Reshaping a nanobody against Activity-regulated cytoskeleton associated protein 1

The target, Activity-regulated cytoskeleton associated protein 1 or a domain of it: SGSGKPAYQIYMEFFQNKQDDHDPIDTFVIQKRALLAQLPSGRHDEETELDLLFGLLNIKYRKHISRHSVHTFKDLLEQGRIIEHNNQED

The starting binder, a nanobody of 121 residues: EVQLVESGGGLVQPGGSLRLSCAASGRTSSVLFFGWFRQAPGKGRELVASILTRDDEEYYPDSVEGRFTISRDNAKRMVYLQMNSLRAEDTAVYYCAALARSSSGRASMYWGQGTQVTVSS

The predicted pose of the binder on its target:
Amino acid sequence: SGSGKPAYQIYMEFFQNKQDDHDPIDTFVIQKRALLAQLPSGRHDEETELDLLFGLLNIKYRKHISRHSVHTFKDLLEQGRIIEHNNQED
Amino acid sequence: EVQLVESGGGLVQPGGSLRLSCAASGRTSSVLFFGWFRQAPGKGRELVASILTRDDEEYYPDSVEGRFTISRDNAKRMVYLQMNSLRAEDTAVYYCAALARSSSGRASMYWGQGTQVTVSS
């Protein structure tokens, strides 16, 4: 009952918003993963979920993180935090 | 909408333990995840634990994995963060957070007020 939304609506919502300039990567990623978690279990593996999410990242992350260097969400968050840390040291 | 109120912060020595609590109220049946974030002075807000409400899948970054544990008590509408083997770098304001759907079906983030954790000898 709580899942009410059909899959196509979940995908529409997932793709509706890209990461804003001030949206920390941790917050952005967990929100998007929580949306995908409403899909049937096993619909996507982690590599596929990374593919779905990667283009939605703000350009300040995408220009420095190679999709090929990221195989898990832990990898993505670790690399994203490094970028955030480097930008904040100025 | 969802309201979140943290408690349990304080001063603790390195190597010590602390348990944070988060009382949730409002439309808590519509929550998609609960999480704990922390923010040290001069730094961004960092996720340190999350739990998805559908299957209780947990997430921890490497910096806290093995030391921090998130848990829920659905009957009491409580979320907890057990923090063990605390280090100076864990010093921060800790926030309880939730992603929840409103009556319109839109998902939004809700944040507590934060509770200070200080690890110092």

The site centered on a helical stretch of the target from Asp26 to Gln38, with a second from Lys74 to Arg81 and several nearer the N-terminus, including Lys5, Glu13 and Asp23. Numbering runs sequentially along each chain and follows no antibody scheme. Every structure and outcome here was predicted by computer, and none was measured. Each round made one or two swaps in the best design so far.

The first round put tyrosine in place of the binder's Glu57 in CDR2 and histidine in place of Arg106 in CDR3. The originals only grazed the target's Arg33 and Gln16, respectively. For this variant, predicted affinity fell far below the starting design's. Neither new residue found a lasting contact. Losing the charges may have mattered, but such faint contacts hardly explain the drop.

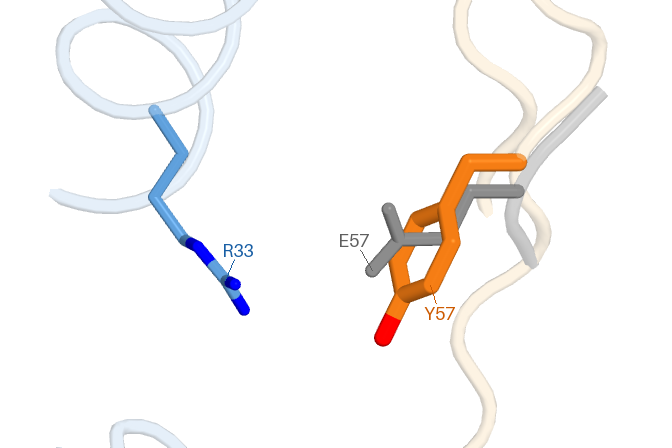
Tyrosine in place of Glu57 near Arg33, with the old side chain gray, the new one orange and the target's residues blue. Dashes in these pictures mark polar contacts in a single prediction; the text goes by what most predictions agree on, which may be fewer bonds.

Next came alanine in place of Leu32, a CDR1 residue resting against the target's Gln38. Predicted binding deteriorated sharply. The model could not place the binder with confidence, suggesting that leucine's bulk helped seat the loop.

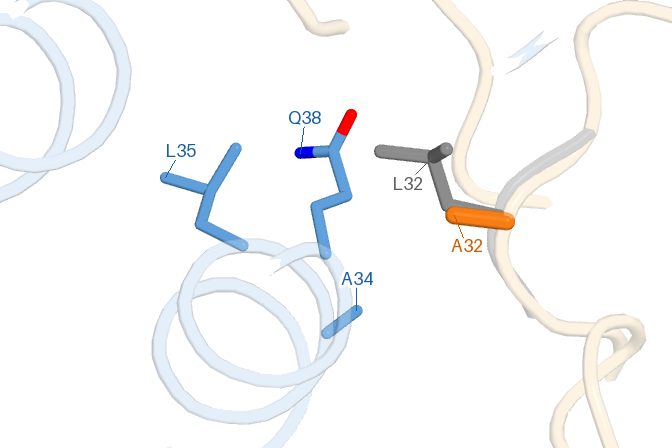
Alanine in place of Leu32, overlaid on the earlier pose, with the target's Ala34, Leu35 and Gln38.

Threonine then went in place of Ser50 in CDR2, which lay against the target's Ile30. The swap seemed to hurt modelled binding badly. Threonine still met Ile30, and the binder's Gly105 gained a backbone hydrogen bond to the target's Lys5. The contacts show no clear cause, though there may have been little room for an extra methyl group.

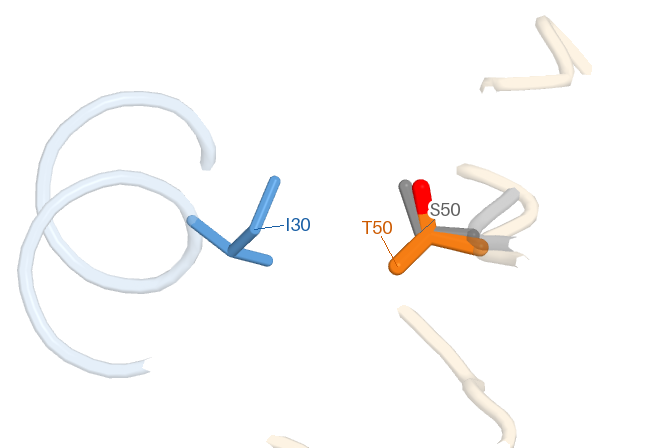
Threonine in place of Ser50, beside the target's Ile30.

Round four paired asparagine in place of Phe33 with aspartate in place of Arg54. Phe33, in CDR1, covered the target's Ile30, Gln31 and Ala34, while Arg54, in CDR2, hydrogen-bonded to the target's backbone at Ala37, Gln38 and Leu39. The model expected binding to fall steeply. No reliable pose emerged. Either losing the ring or putting an acid near backbone carbonyls could have been responsible.

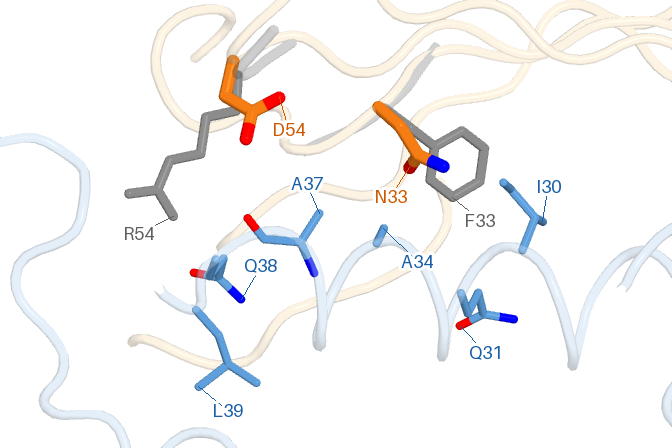
Asparagine in place of Phe33 and aspartate in place of Arg54, overlaid on the earlier pose, with the target's Ile30, Gln31, Ala34 and Ala37 to Leu39.

Round five tried isoleucine in place of Leu52, a CDR2 residue touching the target's Ala34. Predicted affinity rose, making this the best design so far. Isoleucine lay against the target's Ile30 and Arg33, and the binder's Asp62 gained a backbone hydrogen bond with the target's Glu78. The two side chains are isomers, so the gain probably came from shape, with branching nearer the backbone fitting this helix better.

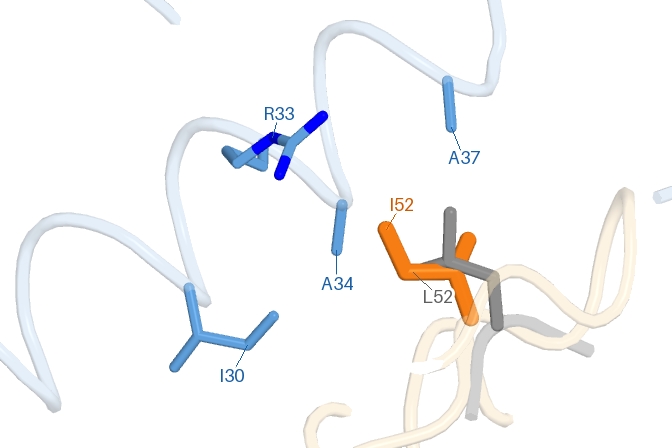
Isoleucine in place of Leu52, with the target's Ile30, Arg33, Ala34 and Ala37.

With Ile52 carried forward, aspartate went in place of Ser50, the neighbor of the target's Ile30. Modelled binding deteriorated a great deal. Aspartate formed a salt bridge with the target's Arg33, but the binder's Ile52 lost its hold on both Ile30 and Arg33. As with threonine, a larger side chain may have crowded this spot, and a new salt bridge did not make up for it.

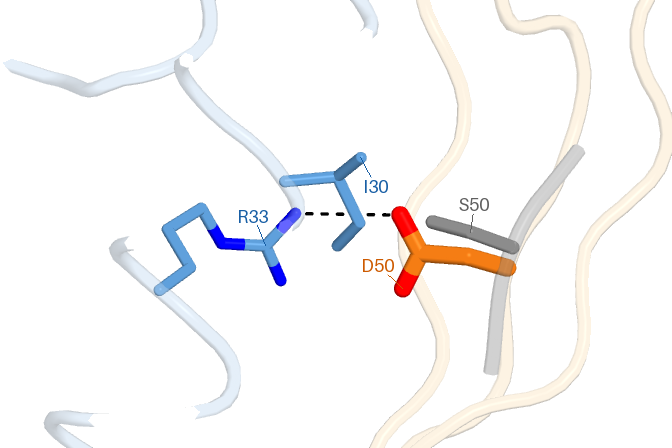
Aspartate in place of Ser50, with the target's Ile30 and Arg33.

Round seven put histidine in place of Tyr59, whose CDR2 ring leaned on the target's Lys74 and Leu77. This seemed to hurt predicted binding. Histidine left both partners and merely brushed the target's Arg33. The smaller, more polar ring probably could not cover the same surface.

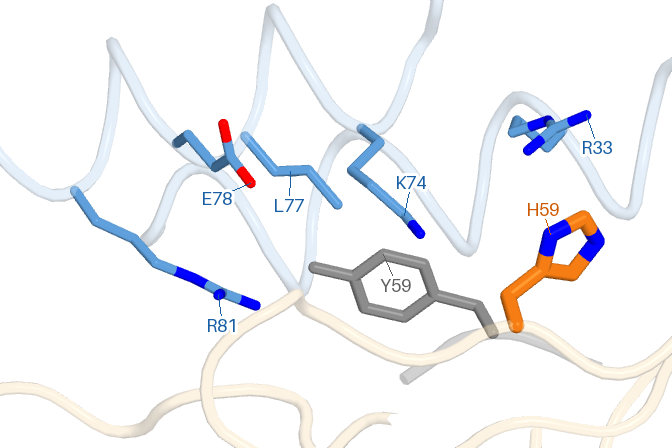
Histidine in place of Tyr59, with the target's Arg33, Lys74, Leu77 and Arg81.

Isoleucine in place of Phe33 then came together with arginine in place of Leu99. Phe33 spanned the target's Ile30, Gln31 and Ala34, and Leu99, in CDR3, also touched Gln31. The model expected binding to drop a long way. It found no convincing pose, as had happened the previous time Phe33 was replaced, although neither round isolated that position.

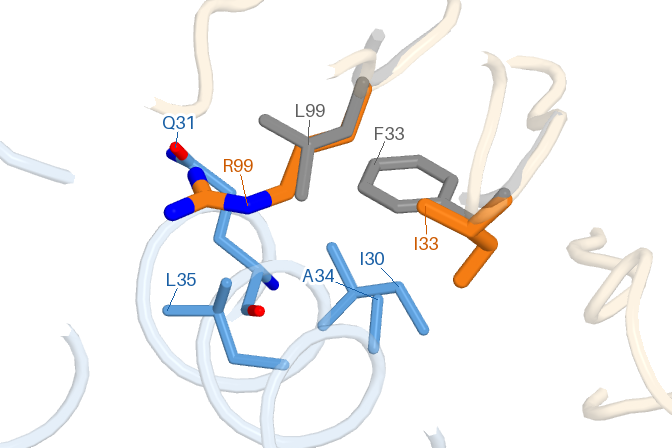
Isoleucine in place of Phe33 and arginine in place of Leu99, overlaid on the earlier pose, with the target's Ile30, Gln31, Ala34 and Leu35.

Round nine combined histidine in place of Arg54 with leucine in place of Tyr59. Arg54 touched the target's Ser1 and Ala37 and bonded to the backbone from Ala37 to Leu39, while Tyr59 met the target's Lys74 and Leu77. For this pair, predicted affinity fell. Histidine held only Ala37, and leucine only Leu77. Both covered less of the target, so either could have contributed.

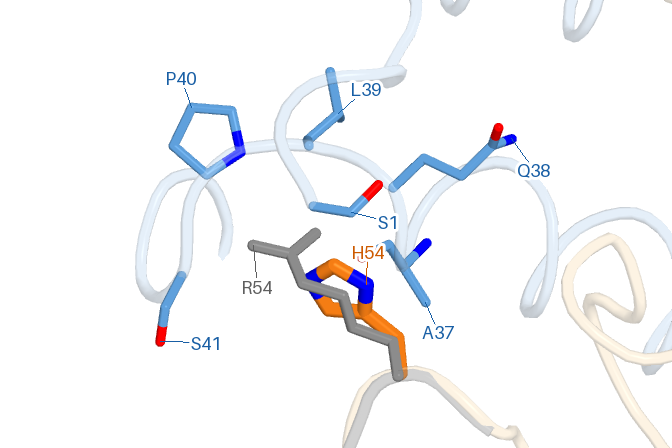
Histidine in place of Arg54, with the target's Ser1 and Ala37 to Ser41.

The tenth round put alanine in place of Arg54 and arginine in place of Leu99. Arg54 had its hydrogen bonds to the target's backbone, and Leu99 its contact with the target's Gln31. Predicted binding improved, and both swaps were kept. Alanine simply sat against the target's Ala37, while Arg99 formed a salt bridge with the target's Asp23 and a hydrogen bond to Gln31. The pose shifted, bringing the binder's Leu32 onto Leu35 and its Phe33 onto Thr27. The credit could not be divided, but Arg54's hydrogen bonds were evidently dispensable here. Arginine at 99 had also appeared in round eight, which casts suspicion for that loss on replacing Phe33.

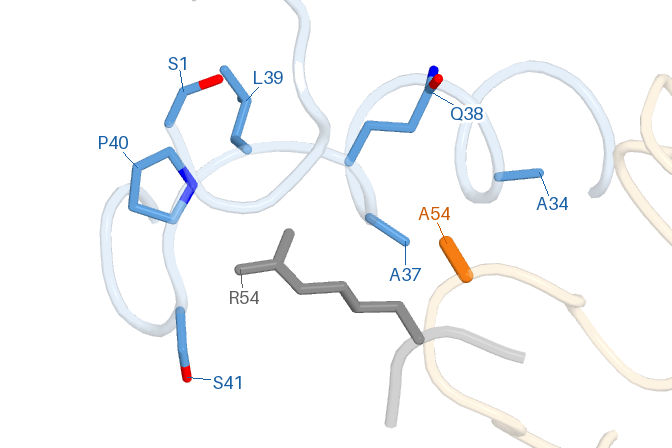
Alanine in place of Arg54, with the target's Ser1, Ala34 and Ala37 to Ser41.

Proline next went in place of Arg101, a CDR3 residue that made a salt bridge with the target's Glu13 and a hydrogen bond to Gln38, but sat near the positive Lys5. The swap seemed neutral for predicted binding and was not kept. Proline made no lasting contact. Perhaps relief from repulsion offset the lost bonds, or they had been worth little.

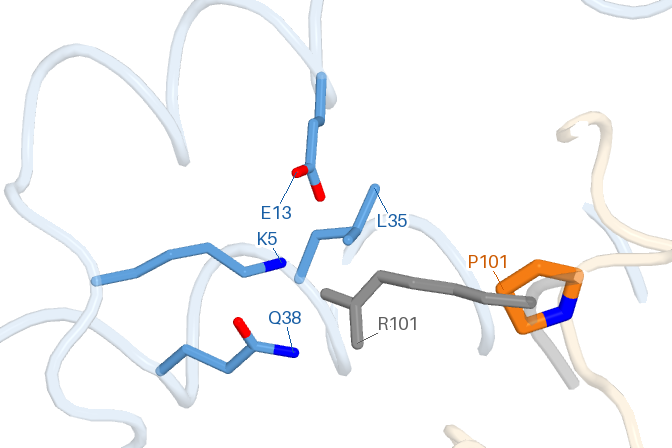
Proline in place of Arg101, with the target's Lys5, Glu13, Leu35 and Gln38.

Round twelve tried tyrosine in place of Arg99, the partner of the target's Asp23 and Gln31. The model expected binding to hold about level, and arginine stayed. Tyrosine lay on the target's Gln31 and Leu35, while the binder's Leu32 and Phe33 returned to Gln38 and Ala34. Broad aromatic contact could apparently stand in for the salt bridge.

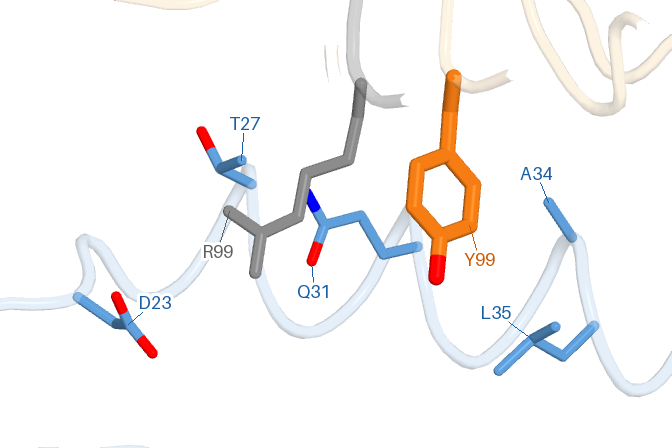
Tyrosine in place of Arg99, with the target's Asp23, Thr27, Gln31 and Leu35.

Valine in place of Ile52 was then paired with glycine in place of Arg101. Ile52 by now touched the target's Ile30, Arg33 and Ala34, and Arg101 was bonded to the target's Glu13 and Gln38. Predicted affinity fell. Valine reached only Ala34, and glycine held nothing steadily. Since proline had been tolerated at 101, the shorter valine was a plausible cause, though glycine might also have loosened CDR3.

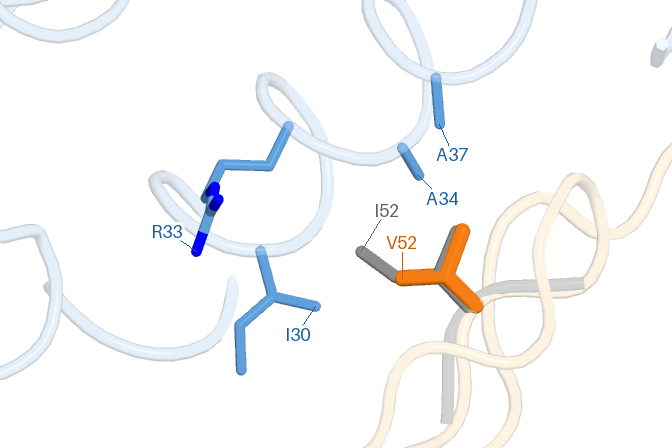
Valine in place of Ile52, with the target's Ile30, Arg33, Ala34 and Ala37.

Round fourteen put arginine in place of Tyr59, which now rested on the target's Leu77 and Arg81 and hydrogen-bonded to the latter. Modelled binding deteriorated severely. The new arginine ended up near the target's Arg33, and the binder's Tyr60 and Glu65 lost their bonds to the target's Lys74. Charge repulsion probably compounded the loss of the ring.

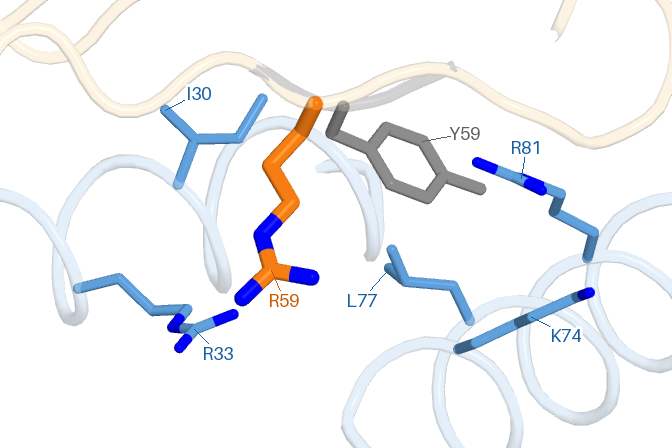
Arginine in place of Tyr59, with the target's Arg33, Lys74, Leu77 and Arg81.

Then came asparagine in place of Asp55, a CDR2 residue beside the target's Ala37. This seemed to help predicted binding, and the variant became the best design so far. Asparagine kept that contact, and the binder's Glu57 gained a salt bridge with the target's Arg33. Removing a nearby negative charge may have let Glu57 settle into that pairing.

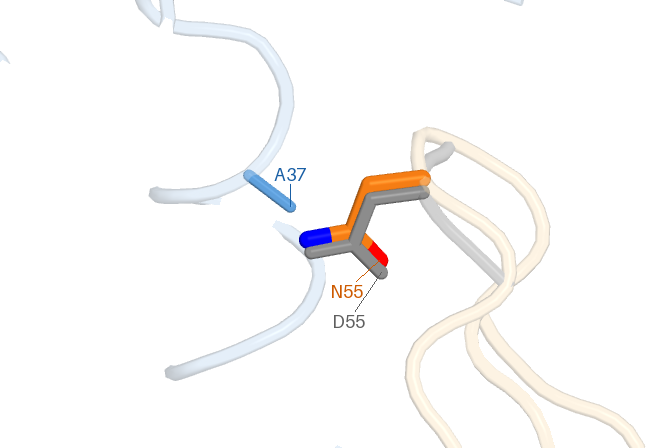
Asparagine in place of Asp55, beside the target's Ala37.

Round sixteen put tryptophan in place of Leu32, which touched the target's Leu35, and aspartate in place of Glu57, the partner of the target's Arg33. The model expected binding to fall heavily. It could not settle on a pose. Tryptophan may have been too bulky, or aspartate too short to reach Arg33, and the pairing left this open.

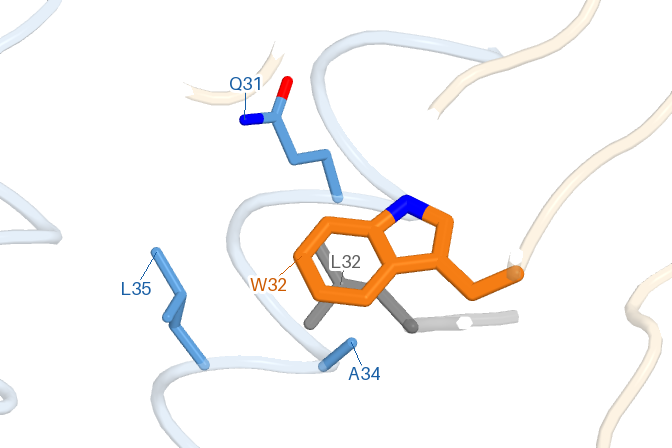
Tryptophan in place of Leu32, with the target's Gln31, Ala34 and Leu35.

Lysine went in place of Tyr59, whose contacts now covered the target's Lys74, Leu77 and Arg81. For this variant, predicted affinity fell. Like arginine, lysine landed near the target's Arg33, and the binder's Tyr60 and Glu65 again let go of Lys74. This basic patch appeared to suit a large neutral ring better than another positive charge.

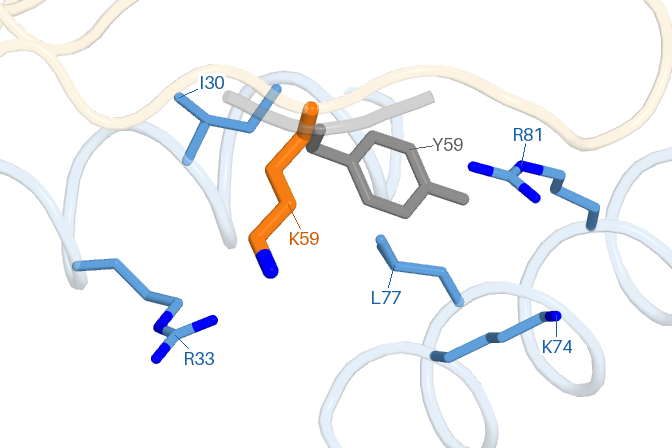
Lysine in place of Tyr59, with the target's Arg33, Lys74, Leu77 and Arg81.

Round eighteen restored leucine in place of Arg99, which bonded to the target's Asp23 and Gln31 and lay along Thr27. Predicted binding deteriorated. Leucine touched only Gln31, and the binder's Leu32 and Phe33 slid back to their starting partners. This single swap showed arginine's own value in this design. Given that tyrosine had matched it, reaching beyond Gln31 probably mattered more than charge as such.

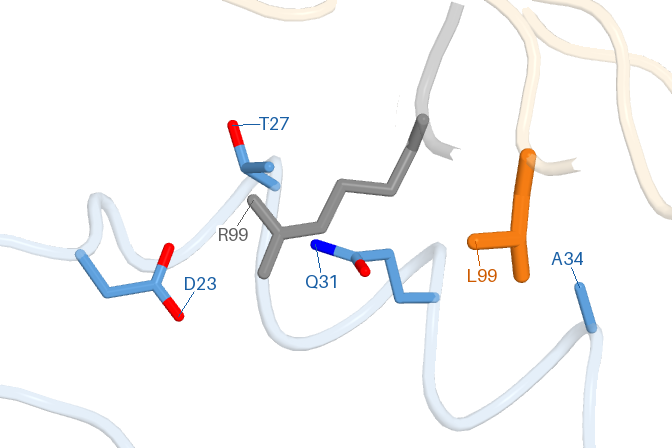
Leucine in place of Arg99, with the target's Asp23, Thr27, Gln31 and Ala34.

Round nineteen combined leucine in place of Phe33 with glutamine in place of Arg99. Both originals touched the target's Thr27 and Gln31, with Phe33 also on Ile30 and Arg99 paired with Asp23. The swaps seemed to hurt predicted binding. Leucine met the target's Ile30 and Ala34, and glutamine lay against Gln31 and hydrogen-bonded to its backbone. Thr27 and Asp23 were out of their reach, so either smaller side chain might have been the cause.

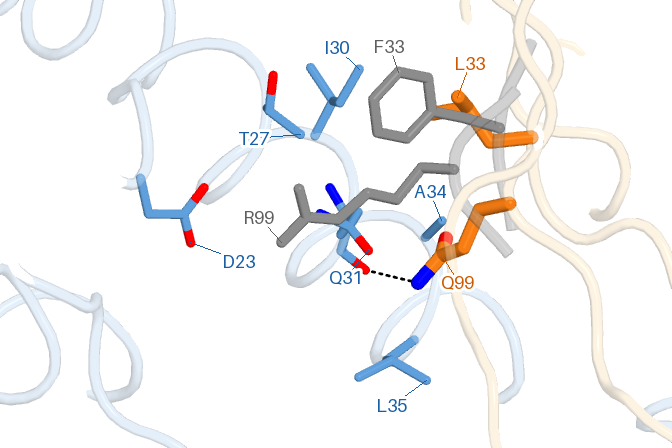
Leucine in place of Phe33 and glutamine in place of Arg99, with the target's Asp23, Thr27, Ile30, Gln31 and Ala34.

The best design overall came from round fifteen and carried Ile52, Ala54, Asn55 and Arg99. Its interface was modelled with confidence, and it was predicted to bind far better than the start.

Its sequence: EVQLVESGGGLVQPGGSLRLSCAASGRTSSVLFFGWFRQAPGKGRELVASIITANDEEYYPDSVEGRFTISRDNAKRMVYLQMNSLRAEDTAVYYCAARARSSSGRASMYWGQGTQVTVSS

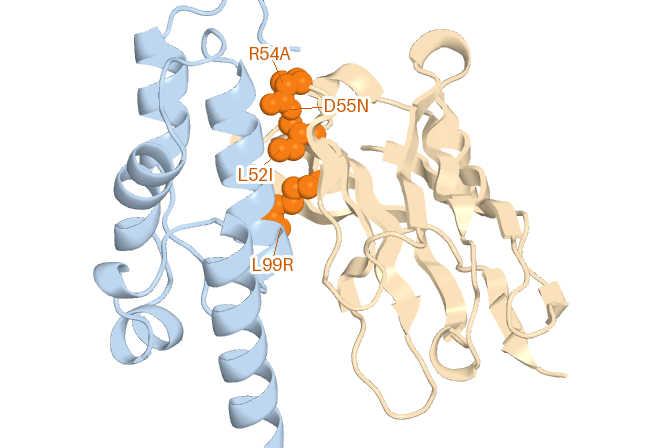
The final complex, with the target pale blue, the binder pale orange and the side chains that differ from the start as orange spheres.

Against this target, the predictions favored close, mostly nonpolar contact along the helix from Thr27 to Ala37. On the binder, that meant a medium-sized leucine at 32, a small serine at 50, isoleucine at 52 and probably phenylalanine at 33, though the last was never changed alone. Position 99 did best with a far-reaching side chain, either arginine extending to the target's Asp23 or tyrosine spanning its Gln31 and Leu35. Position 59 favored tyrosine against the target's Lys74, Leu77 and Arg81, with the binder's Asp62 and Glu65 pairing with Lys74 alongside.

Near the target's Ala37, neutral asparagine was preferred to aspartate at 55, accompanied by a salt bridge from the binder's Glu57 to the target's Arg33. Alanine sufficed at 54 alongside Arg99, and Arg101 could give way to proline at little predicted cost. The predictions argued against enlarging Ser50, trimming Leu32 to alanine, and replacing Tyr59, especially with a positive charge.